Nanobody design against a Woeseia DUF6841 protein

The target is a DUF6841 domain-containing protein from Woeseia sp., possibly just one domain of it: MRLGKREILVGLVFLFGQLAHADDASAKIYEYFGVFNDKDLEQITNNIYAMPLLVGGGEGHLVWNDAESATNSLRNTYKEIESRGWKASVIDNTKTCTLSANLALVDVKFSRMNGEGKAIPPEIRTTLYVLKKTAEGWRIIAFFGHGSAHRPSC

The starting nanobody, numbered sequentially along the chain, is: QVQLQESGGGTVQPGGSLKLSCSAAPENSISTYTMGWFRQAPGQEREFVAGIISNGAVTYYADSVKGRFTISRDNAMNAVYLQMNSVKAEDTAVYYCAAMKYPQRLGNPDNYDYWGQGTQVTVSS

Backbone model:
Amino acid sequence: MRLGKREILVGLVFLFGQLAHADDASAKIYEYFGVFNDKDLEQITNNIYAMPLLVGGGEGHLVWNDAESATNSLRNTYKEIESRGWKASVIDNTKTCTLSANLALVDVKFSRMNGEGKAIPPEIRTTLYVLKKTAEGWRIIAFFGHGSAHRPSC
Amino acid sequence: QVQLQESGGGTVQPGGSLKLSCSAAPENSISTYTMGWFRQAPGQEREFVAGIISNGAVTYYADSVKGRFTISRDNAMNAVYLQMNSVKAEDTAVYYCAAMKYPQRLGNPDNYDYWGQGTQVTVSS
Repeated sequence: MRLGKREILVGLVFLFGQLAHADDASAKIYEYFGVFNDKDLEQITNNIYAMPLLVGGGEGHLVWNDAESATNSLRNTYKEIESRGWKASVIDNTKTCTLSANLALVDVKFSRMNGEGKAIPPEIRTTLYVLKKTAEGWRIIAFFGHGSAHRPSC
Repeated sequence: QVQLQESGGGTVQPGGSLKLSCSAAPENSISTYTMGWFRQAPGQEREFVAGIISNGAVTYYADSVKGRFTISRDNAMNAVYLQMNSVKAEDTAVYYCAAMKYPQRLGNPDNYDYWGQGTQVTVSS
């Protein structure tokens, strides 16, 4: 929410952040999409994910037990989405449910874009991320793709 | 805090060409940001012109400039460019460079965190 140079210094600079972009869990998700688009596998496995990681959103689910298995799975994911023209994923919005000081859900509405900035069908995608705050900060411990008709309410 | 500076604006004949540049100081790298060009004519709302993600793999253009304008970036020079070809009277506007820290929709000005001061482009007809 950037019109948001909003008269803020205390000084005179006031930070008007009352919603999802200001919380640490959603901030981790925005960081994740950035490094995912850069295909920075080392940043993802070291600073975004925490192992073991549960991945679902279809007929089954997988557990990625360590950085090597996550890296291999990410490479396969990139191969699959690139075969459909993927160049970047971009966020429309997030919905954050803070369940405790160290547990949060962040539901992300996003699109996958081709090189001409057009969305690759389905045009709207939603994924629920489960994050836990570790000694090193917030980390993704699970995520589940889901249909966009229903989003979490909290 | 990133301070963006546009340059290259001026007067150009209809059908001519002009190249705009936008840069930041070396200590304020923009290489990880999505960059956009917007424009605003008097009495109009700011409108999206073109955008490019951090690694250059996605470019996106407003329909009104497709085929005439090209966005590019040079991360080593900490800069983004807008090549304007076949300019028309309706391209007359102040052009703004903008930077988006995290990947969101390129055409929405509310998603951009940092803005330049703007450079005037005038197409004399």

All structures and effects of replacements described here come from computer prediction, not from measurement.

If we make p.Ala57Gly, p.Thr59Ser and p.Arg105Gly, do we lose predicted affinity? Yes, it falls sharply. In the starting binder's CDR2, Ala57 rests against target Lys87 and Thr59 forms a backbone hydrogen bond with target Gly115. In CDR3, Arg105 makes a salt bridge to target Asp92. The mutant cannot be placed reliably on the target. Glycine cannot form that salt bridge and tends to loosen loops, but any of the replacements could be responsible.

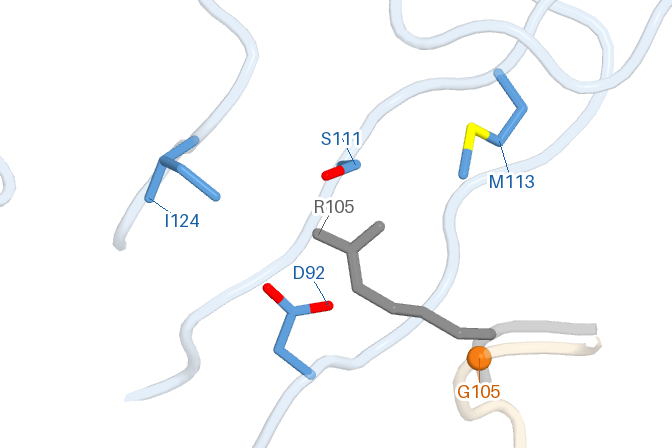
The p.Arg105Gly replacement is overlaid on the earlier pose, with the old side chain gray, the new residue orange and target Asp92, Ser111, Met113 and Ile124 blue. The close-ups each come from a single predicted structure, whose polar contacts are dashed; some don't hold up in repeat predictions, and the text doesn't count them.

Should p.Asn55Ser be considered a downgrade from the current lead, still the starting design? Yes, a predicted downgrade. The binder's Asn55, in CDR2, only grazes target Asn37, yet with serine there the binding mode becomes uncertain. So faint a contact does not explain the loss, though the longer amide may offer hydrogen bonds that serine cannot reach.

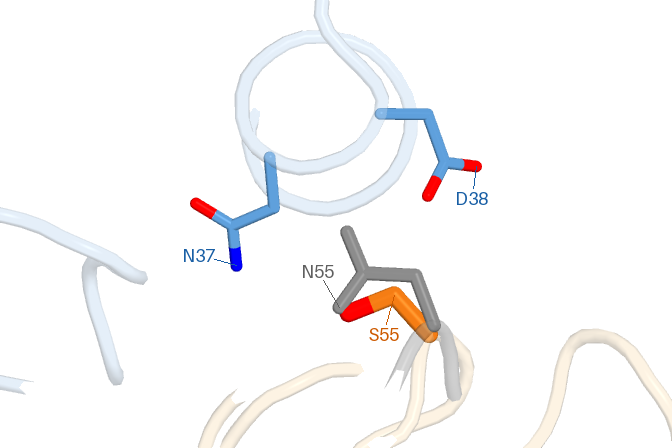
The p.Asn55Ser replacement is shown near target Asn37 and Asp38.

Is the p.Tyr60Pro mutant an improvement over the current lead? Yes, a large predicted improvement, and it becomes the lead. The binder's Tyr60, at the end of CDR2, lies against target Gly117, whereas proline merely brushes target Glu116 and Gly117. The contacts do not account for the gain. Proline restricts the backbone and may hold neighboring Thr59 in a favorable position.

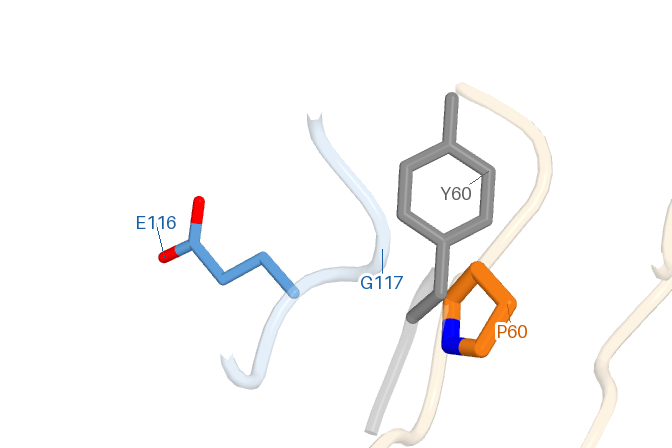
The p.Tyr60Pro replacement is shown beside target Glu116 and Gly117.

If we make p.Thr34Asn, p.Ile53Met and p.Gln104Lys, does predicted affinity drop? No, it rises, and all three are carried forward. Binder position 34, in CDR1, has no persistent target contact either way, and Lys104 in CDR3 leans on target Tyr30 as glutamine did. In CDR2, Ile53 hardly reaches target Lys87 and Ala88, but Met53 settles against target Ala88 and Val90. The binder's Asn55 also gains a hydrogen bond to the backbone of target Lys87, while its Val58 leaves target Gly115. Flexible, nonpolar methionine plausibly suits these small hydrophobic side chains, although its contribution is not isolated.

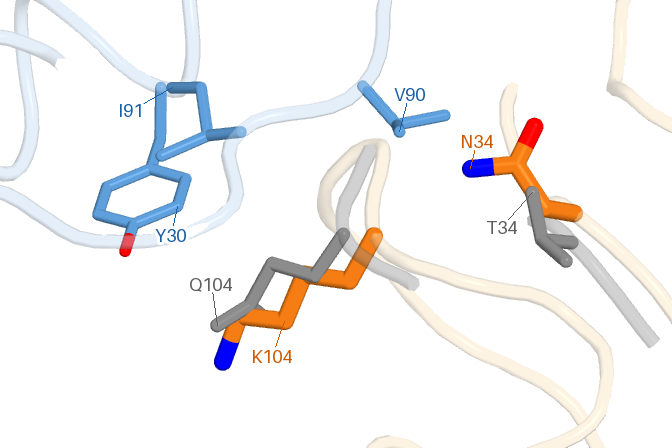
The p.Gln104Lys and p.Thr34Asn replacements are shown with target Tyr30, Val90 and Ile91.

We would like to know whether p.Asn55Trp with p.Val58Tyr and p.Arg105Ser is a downgrade from the current lead. Yes, the model predicts a severe one. Binder Trp55 lies against target Asp38 and Lys39, giving up asparagine's hydrogen bonds to the backbone of target Asn37 and Lys87. Tyr58 keeps valine's packing on target Lys87 and Ala88 and extends to Met113 and Gly117. Ser105 only skims target Val90 and Ile91, where arginine engaged target Asp92, Ser111 and Met113. The binder also loses the Met53 contact with target Val90 and the Thr59 bond to target Gly115. Extra aromatic surface seems a poor exchange for these specific interactions.

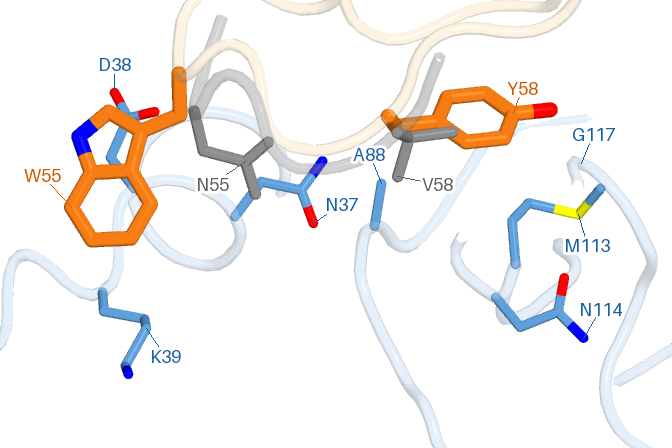
The p.Val58Tyr and p.Asn55Trp replacements are shown among target residues including Asn37, Asp38, Lys39, Ala88, Met113 and Gly117.

Does p.Ala57Leu with p.Tyr102Ile improve on the current lead? Yes, it is a predicted improvement, and both replacements stay. Binder Leu57 sits against target Lys87 as alanine did, and Ile102 in CDR3 takes over tyrosine's contact with target Tyr30, which binder Lys104 now leaves. With no new partners, the reason is unclear. Leucine may cover more of lysine's hydrocarbon stem, or isoleucine may fit the aromatic ring more neatly.

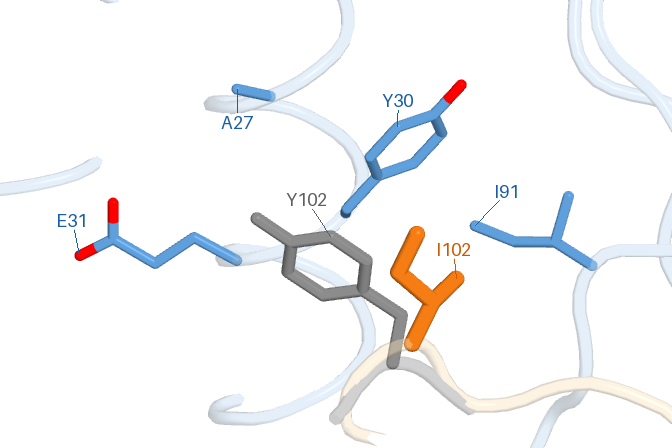
The p.Tyr102Ile replacement is shown with target Ala27, Tyr30, Glu31 and Ile91.

If we make p.Val58Ile and p.Thr59Lys, do we lose modelled affinity? Yes, a great deal. Binder Ile58 touches target Lys87, Ala88 and Met113, just as valine does in the lead. Lys59, however, scarcely meets target Gly115, so the backbone hydrogen bond is gone, and binder Met53 comes away from target Ala88. Although that bond uses no side-chain atoms, the side chains here may determine how well CDR2 sits against the target.

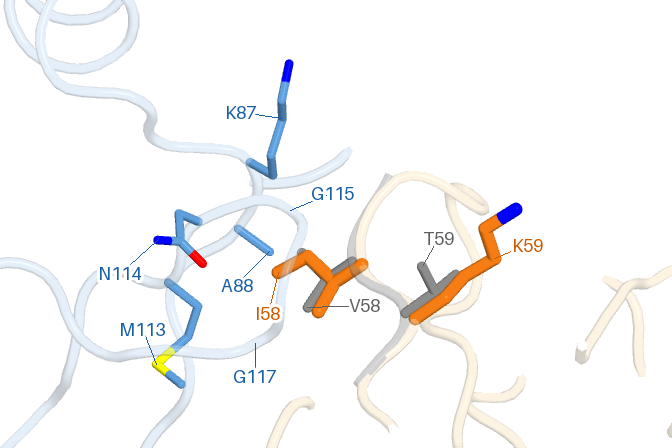
The p.Val58Ile and p.Thr59Lys replacements are shown near target Lys87, Ala88, Met113, Gly115 and Gly117.

Should p.Asn55Ser with p.Pro60Arg count as a downgrade? Yes, a large one in the prediction. Binder Ser55 stays faintly in touch with target Asn37, Asp38 and Lys87 but lacks asparagine's bonds to the target backbone. Arg60 finds no lasting partner, where proline brushed target Glu116 and Gly117. Binder Ser54, Val58 and Ile102 gain contacts with target Asp38, Gly115 and Ile91, respectively, but binder Met53 and Val58 leave target Ala88, and Arg105 leaves target Val90. Since serine was unfavorable alone and proline favorable alone, both replacements probably contribute.

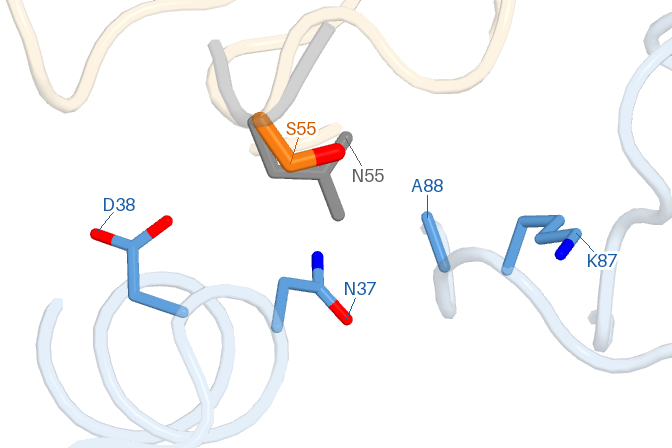
The p.Asn55Ser replacement is shown with target Asn37, Asp38, Lys87 and Ala88.

Is p.Arg105Asn an improvement over the current lead? No, it is a major predicted step backward. The binder's arginine lays its stem across target Val90 and Met113, pairs its charge with Asp92 and hydrogen-bonds to Ser111. Short, neutral asparagine manages only a light touch on target Val90 and Ile91. As the sole replacement, it gives direct evidence that this position matters, probably through both reach and positive charge.

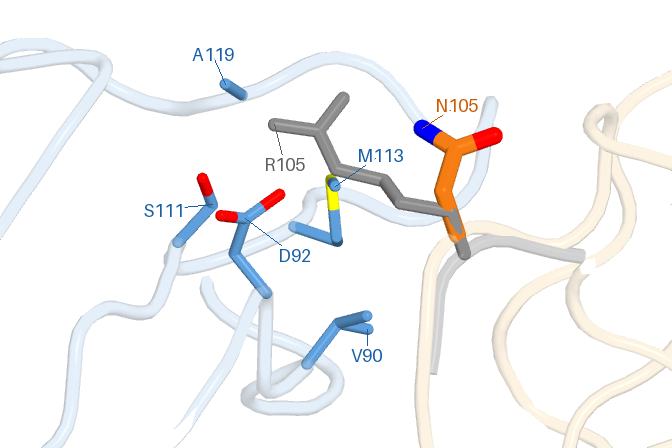
The p.Arg105Asn replacement is shown with target Val90, Asp92, Ser111, Met113 and Ala119.

If we make p.Asn55Arg, p.Val58Arg and p.Pro60Leu, is affinity expected to fall? Yes, steeply, and no dependable complex emerges. The binder gives up the Asn55 amide that bonds to the target backbone, the Val58 packing on target Lys87, Ala88 and Met113, and the constraint of Pro60. Placing long, positive side chains near target Lys87 may add crowding and repulsion, but the causes cannot be separated.

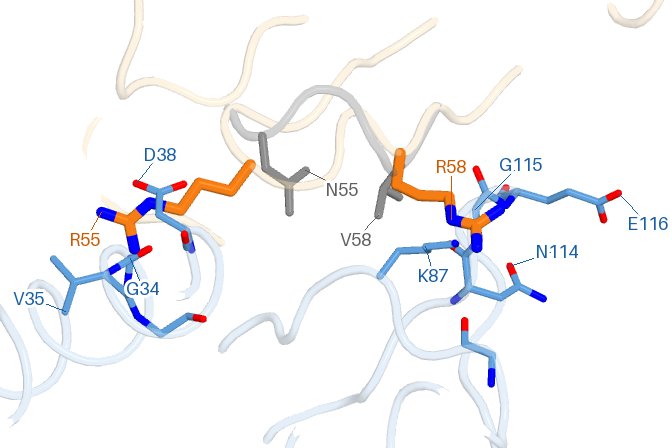
The p.Val58Arg and p.Asn55Arg replacements are overlaid on the earlier pose, near target residues including Asp38, Lys87, Gly115 and Glu116.

We would like to know whether p.Met53Leu with p.Val58Thr is a downgrade. Yes, it is predicted to be far poorer, with no trustworthy binding mode. In the lead, binder Met53 and Val58 together cover target Lys87, Ala88, Val90 and Met113. Leucine branches where methionine extends, and threonine puts a hydroxyl in place of one of valine's methyl groups. Either could spoil a close hydrophobic fit, however conservative it looks.

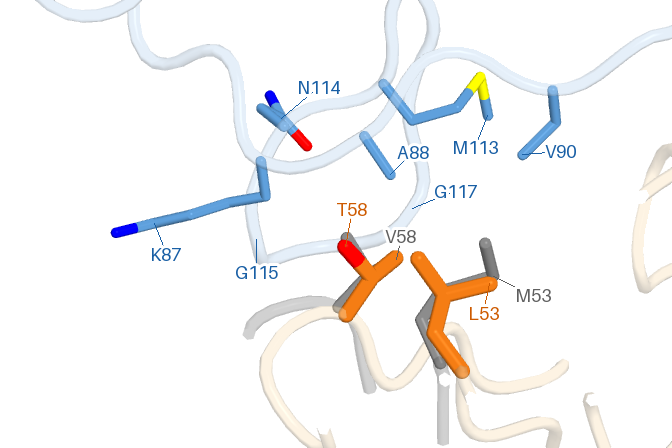
The p.Val58Thr and p.Met53Leu replacements are shown near target residues including Lys87, Ala88, Val90 and Met113.

Is the mutant with p.Leu57Asp and p.Thr59Ser better than the current lead? No, it is a large computed setback, and its position on the target is unresolved. Aspartate might be expected to attract target Lys87, but it removes the nonpolar surface that binder Leu57 lays against that residue. Serine lacks the branching of Thr59, which may support the backbone bond to target Gly115. Neither explanation is tested separately.

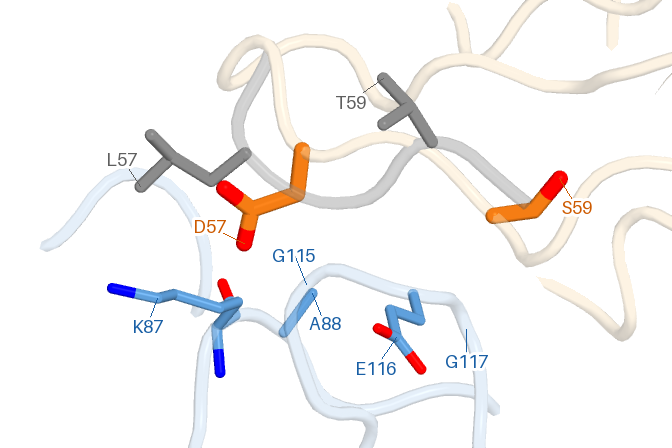
The p.Leu57Asp and p.Thr59Ser replacements are overlaid on the earlier pose, near target Lys87, Ala88, Gly115, Glu116 and Gly117.

If we make p.Ser54Thr and p.Arg105Val, do we lose predicted affinity? Yes, heavily. Binder Ser54, in CDR2, has only a marginal contact with target Asp38, and threonine has none that persists. Val105 just grazes target Val90, abandoning arginine's interactions with Asp92, Ser111 and Met113. Nearby, binder Pro103 loses its packing on target Phe33 and its backbone bond to target Ile91. This suggests that arginine helps hold the rest of CDR3 in place.

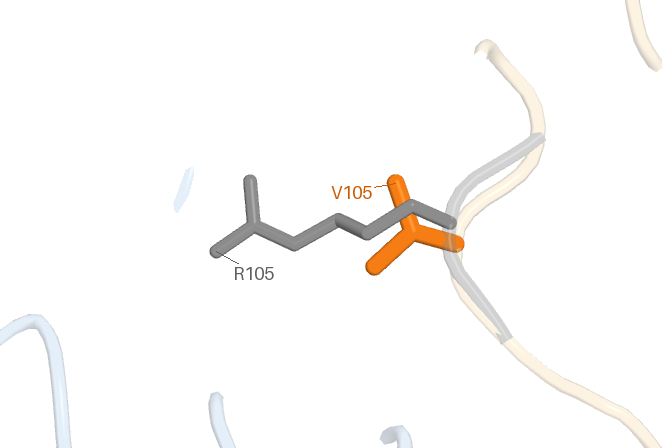
The p.Arg105Val replacement is shown with the old binder overlaid on the new pose and no target residue near enough to draw.

Should the combination of p.Leu57Glu, p.Lys104Leu and p.Arg105His be considered a downgrade? Yes, it is a predicted downgrade. Binder Glu57 keeps the packing on target Lys87 and adds a salt bridge to it, while Leu104 rests on target Ile91, which lysine hardly touched. His105 contacts target Val90 and hydrogen-bonds to Asp92, but lacks arginine's salt bridge and its reach to Ser111 and Met113. The loss is milder than in the other mutants lacking Arg105, perhaps because histidine partly substitutes or the other replacements compensate.

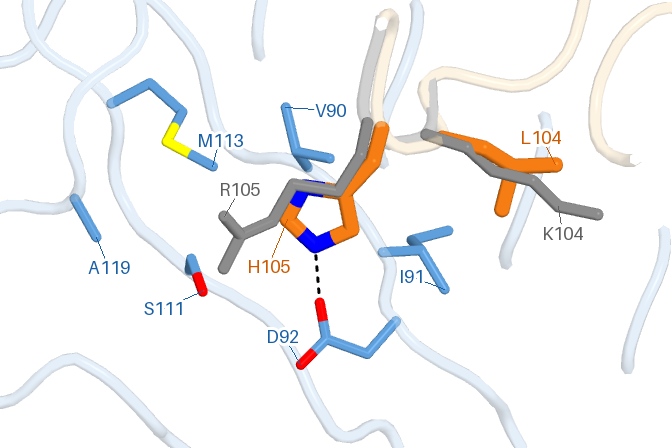
The p.Arg105His and p.Lys104Leu replacements are shown with target Val90, Ile91, Asp92, Ser111, Met113 and Ala119.

Does p.Leu57Ile with p.Val58Phe and p.Ile102Trp improve on the current lead? No, it is a step backward in the model. Binder Ile57 still meets target Lys87, Phe58 adds target Gly117 to valine's partners, and Trp102 touches target Glu31 as well as Tyr30. The binder shifts, however, and its Asn55, Lys104 and Arg105 pick up contacts with target Asp38, Tyr30 and Asp92, respectively. Meanwhile Met53 leaves target Val90, and the bonds from Asn55 to target Lys87 and from Thr59 to target Gly115 disappear. The bulky rings may push CDR2 out of alignment.

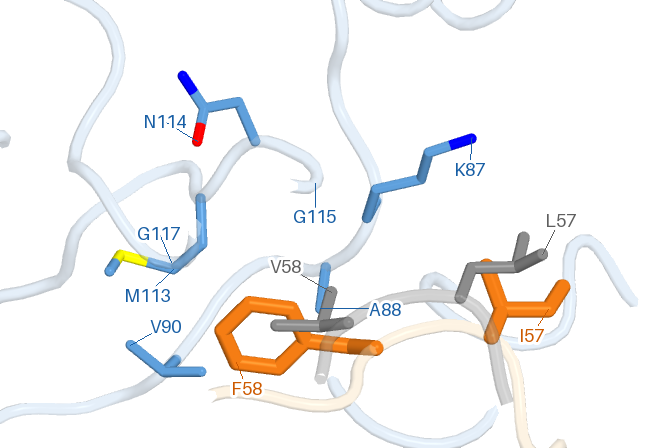
The p.Val58Phe and p.Leu57Ile replacements are shown near target residues including Lys87, Ala88, Val90, Met113 and Gly117.

If we make p.Val58Ile, p.Thr59Lys and p.Pro103Trp, does computed affinity suffer? Yes, badly. Binder Ile58 keeps target Lys87 and Ala88 but loses Met113. Trp103, in CDR3, trades proline's packing on target Phe33 for Gly34, Asn37 and Ala88, while retaining the backbone bond to target Ile91. Binder Lys104 gains target Tyr30 and Arg105 forms a salt bridge with target Glu123, but Met53 loses target Ala88 and Val90, and Asn55 loses its bond to target Asn37. Lys59 keeps the bond to target Gly115 this time, so that bond alone is not enough. The replacements at 58 and 59 already fared poorly together, leaving tryptophan's own effect uncertain.

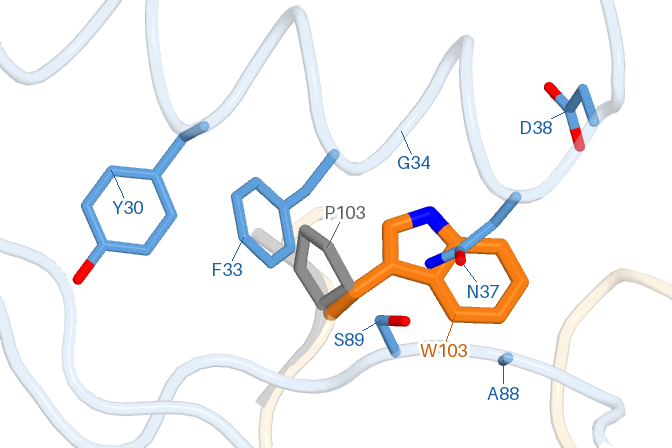
The p.Pro103Trp replacement is shown among target residues including Tyr30, Phe33, Gly34, Asn37 and Ala88.

The best design overall carries p.Thr34Asn, p.Ile53Met, p.Ala57Leu, p.Tyr60Pro, p.Tyr102Ile and p.Gln104Lys. It is predicted to bind far better than the start, with a confidently modelled interface: QVQLQESGGGTVQPGGSLKLSCSAAPENSISTYNMGWFRQAPGQEREFVAGIMSNGLVTPYADSVKGRFTISRDNAMNAVYLQMNSVKAEDTAVYYCAAMKIPKRLGNPDNYDYWGQGTQVTVSS

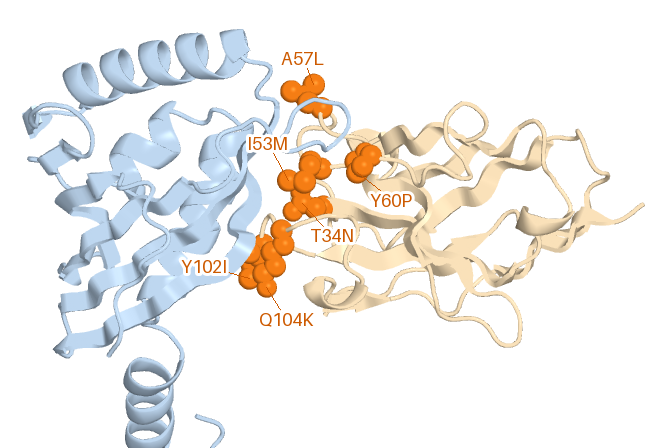
The final complex is shown with the target pale blue, the binder pale orange and side chains that differ from the start as orange spheres.

The predictions favor a binder that grips this target with CDR2 and CDR3. In CDR3, they call for long, positive Arg105, which spans target Val90 and Met113 and bonds to Asp92 and Ser111. Beside it, the best design uses compact, nonpolar Ile102 and Pro103 against target Tyr30 and Phe33, with a backbone bond from Pro103 to target Ile91. In CDR2, they favor the amide of Asn55 for the backbone of target Asn37 and Lys87, Thr59 opposite target Gly115, and proline at 60 despite its minimal contact. Aliphatic Met53, Leu57 and Val58 cover the patch formed by target Lys87, Ala88, Val90 and Met113.

The predictions argue against shortening binder Arg105 or Asn55. More tentatively, since these replacements came in combinations, they disfavor acidic residues at 57, larger or more polar ones at 58, serine or lysine at 59, and tryptophan at 55, 102 or 103. They favor preserving the close CDR2 fit and the Arg105 interactions over adding bulk to reach more of the target.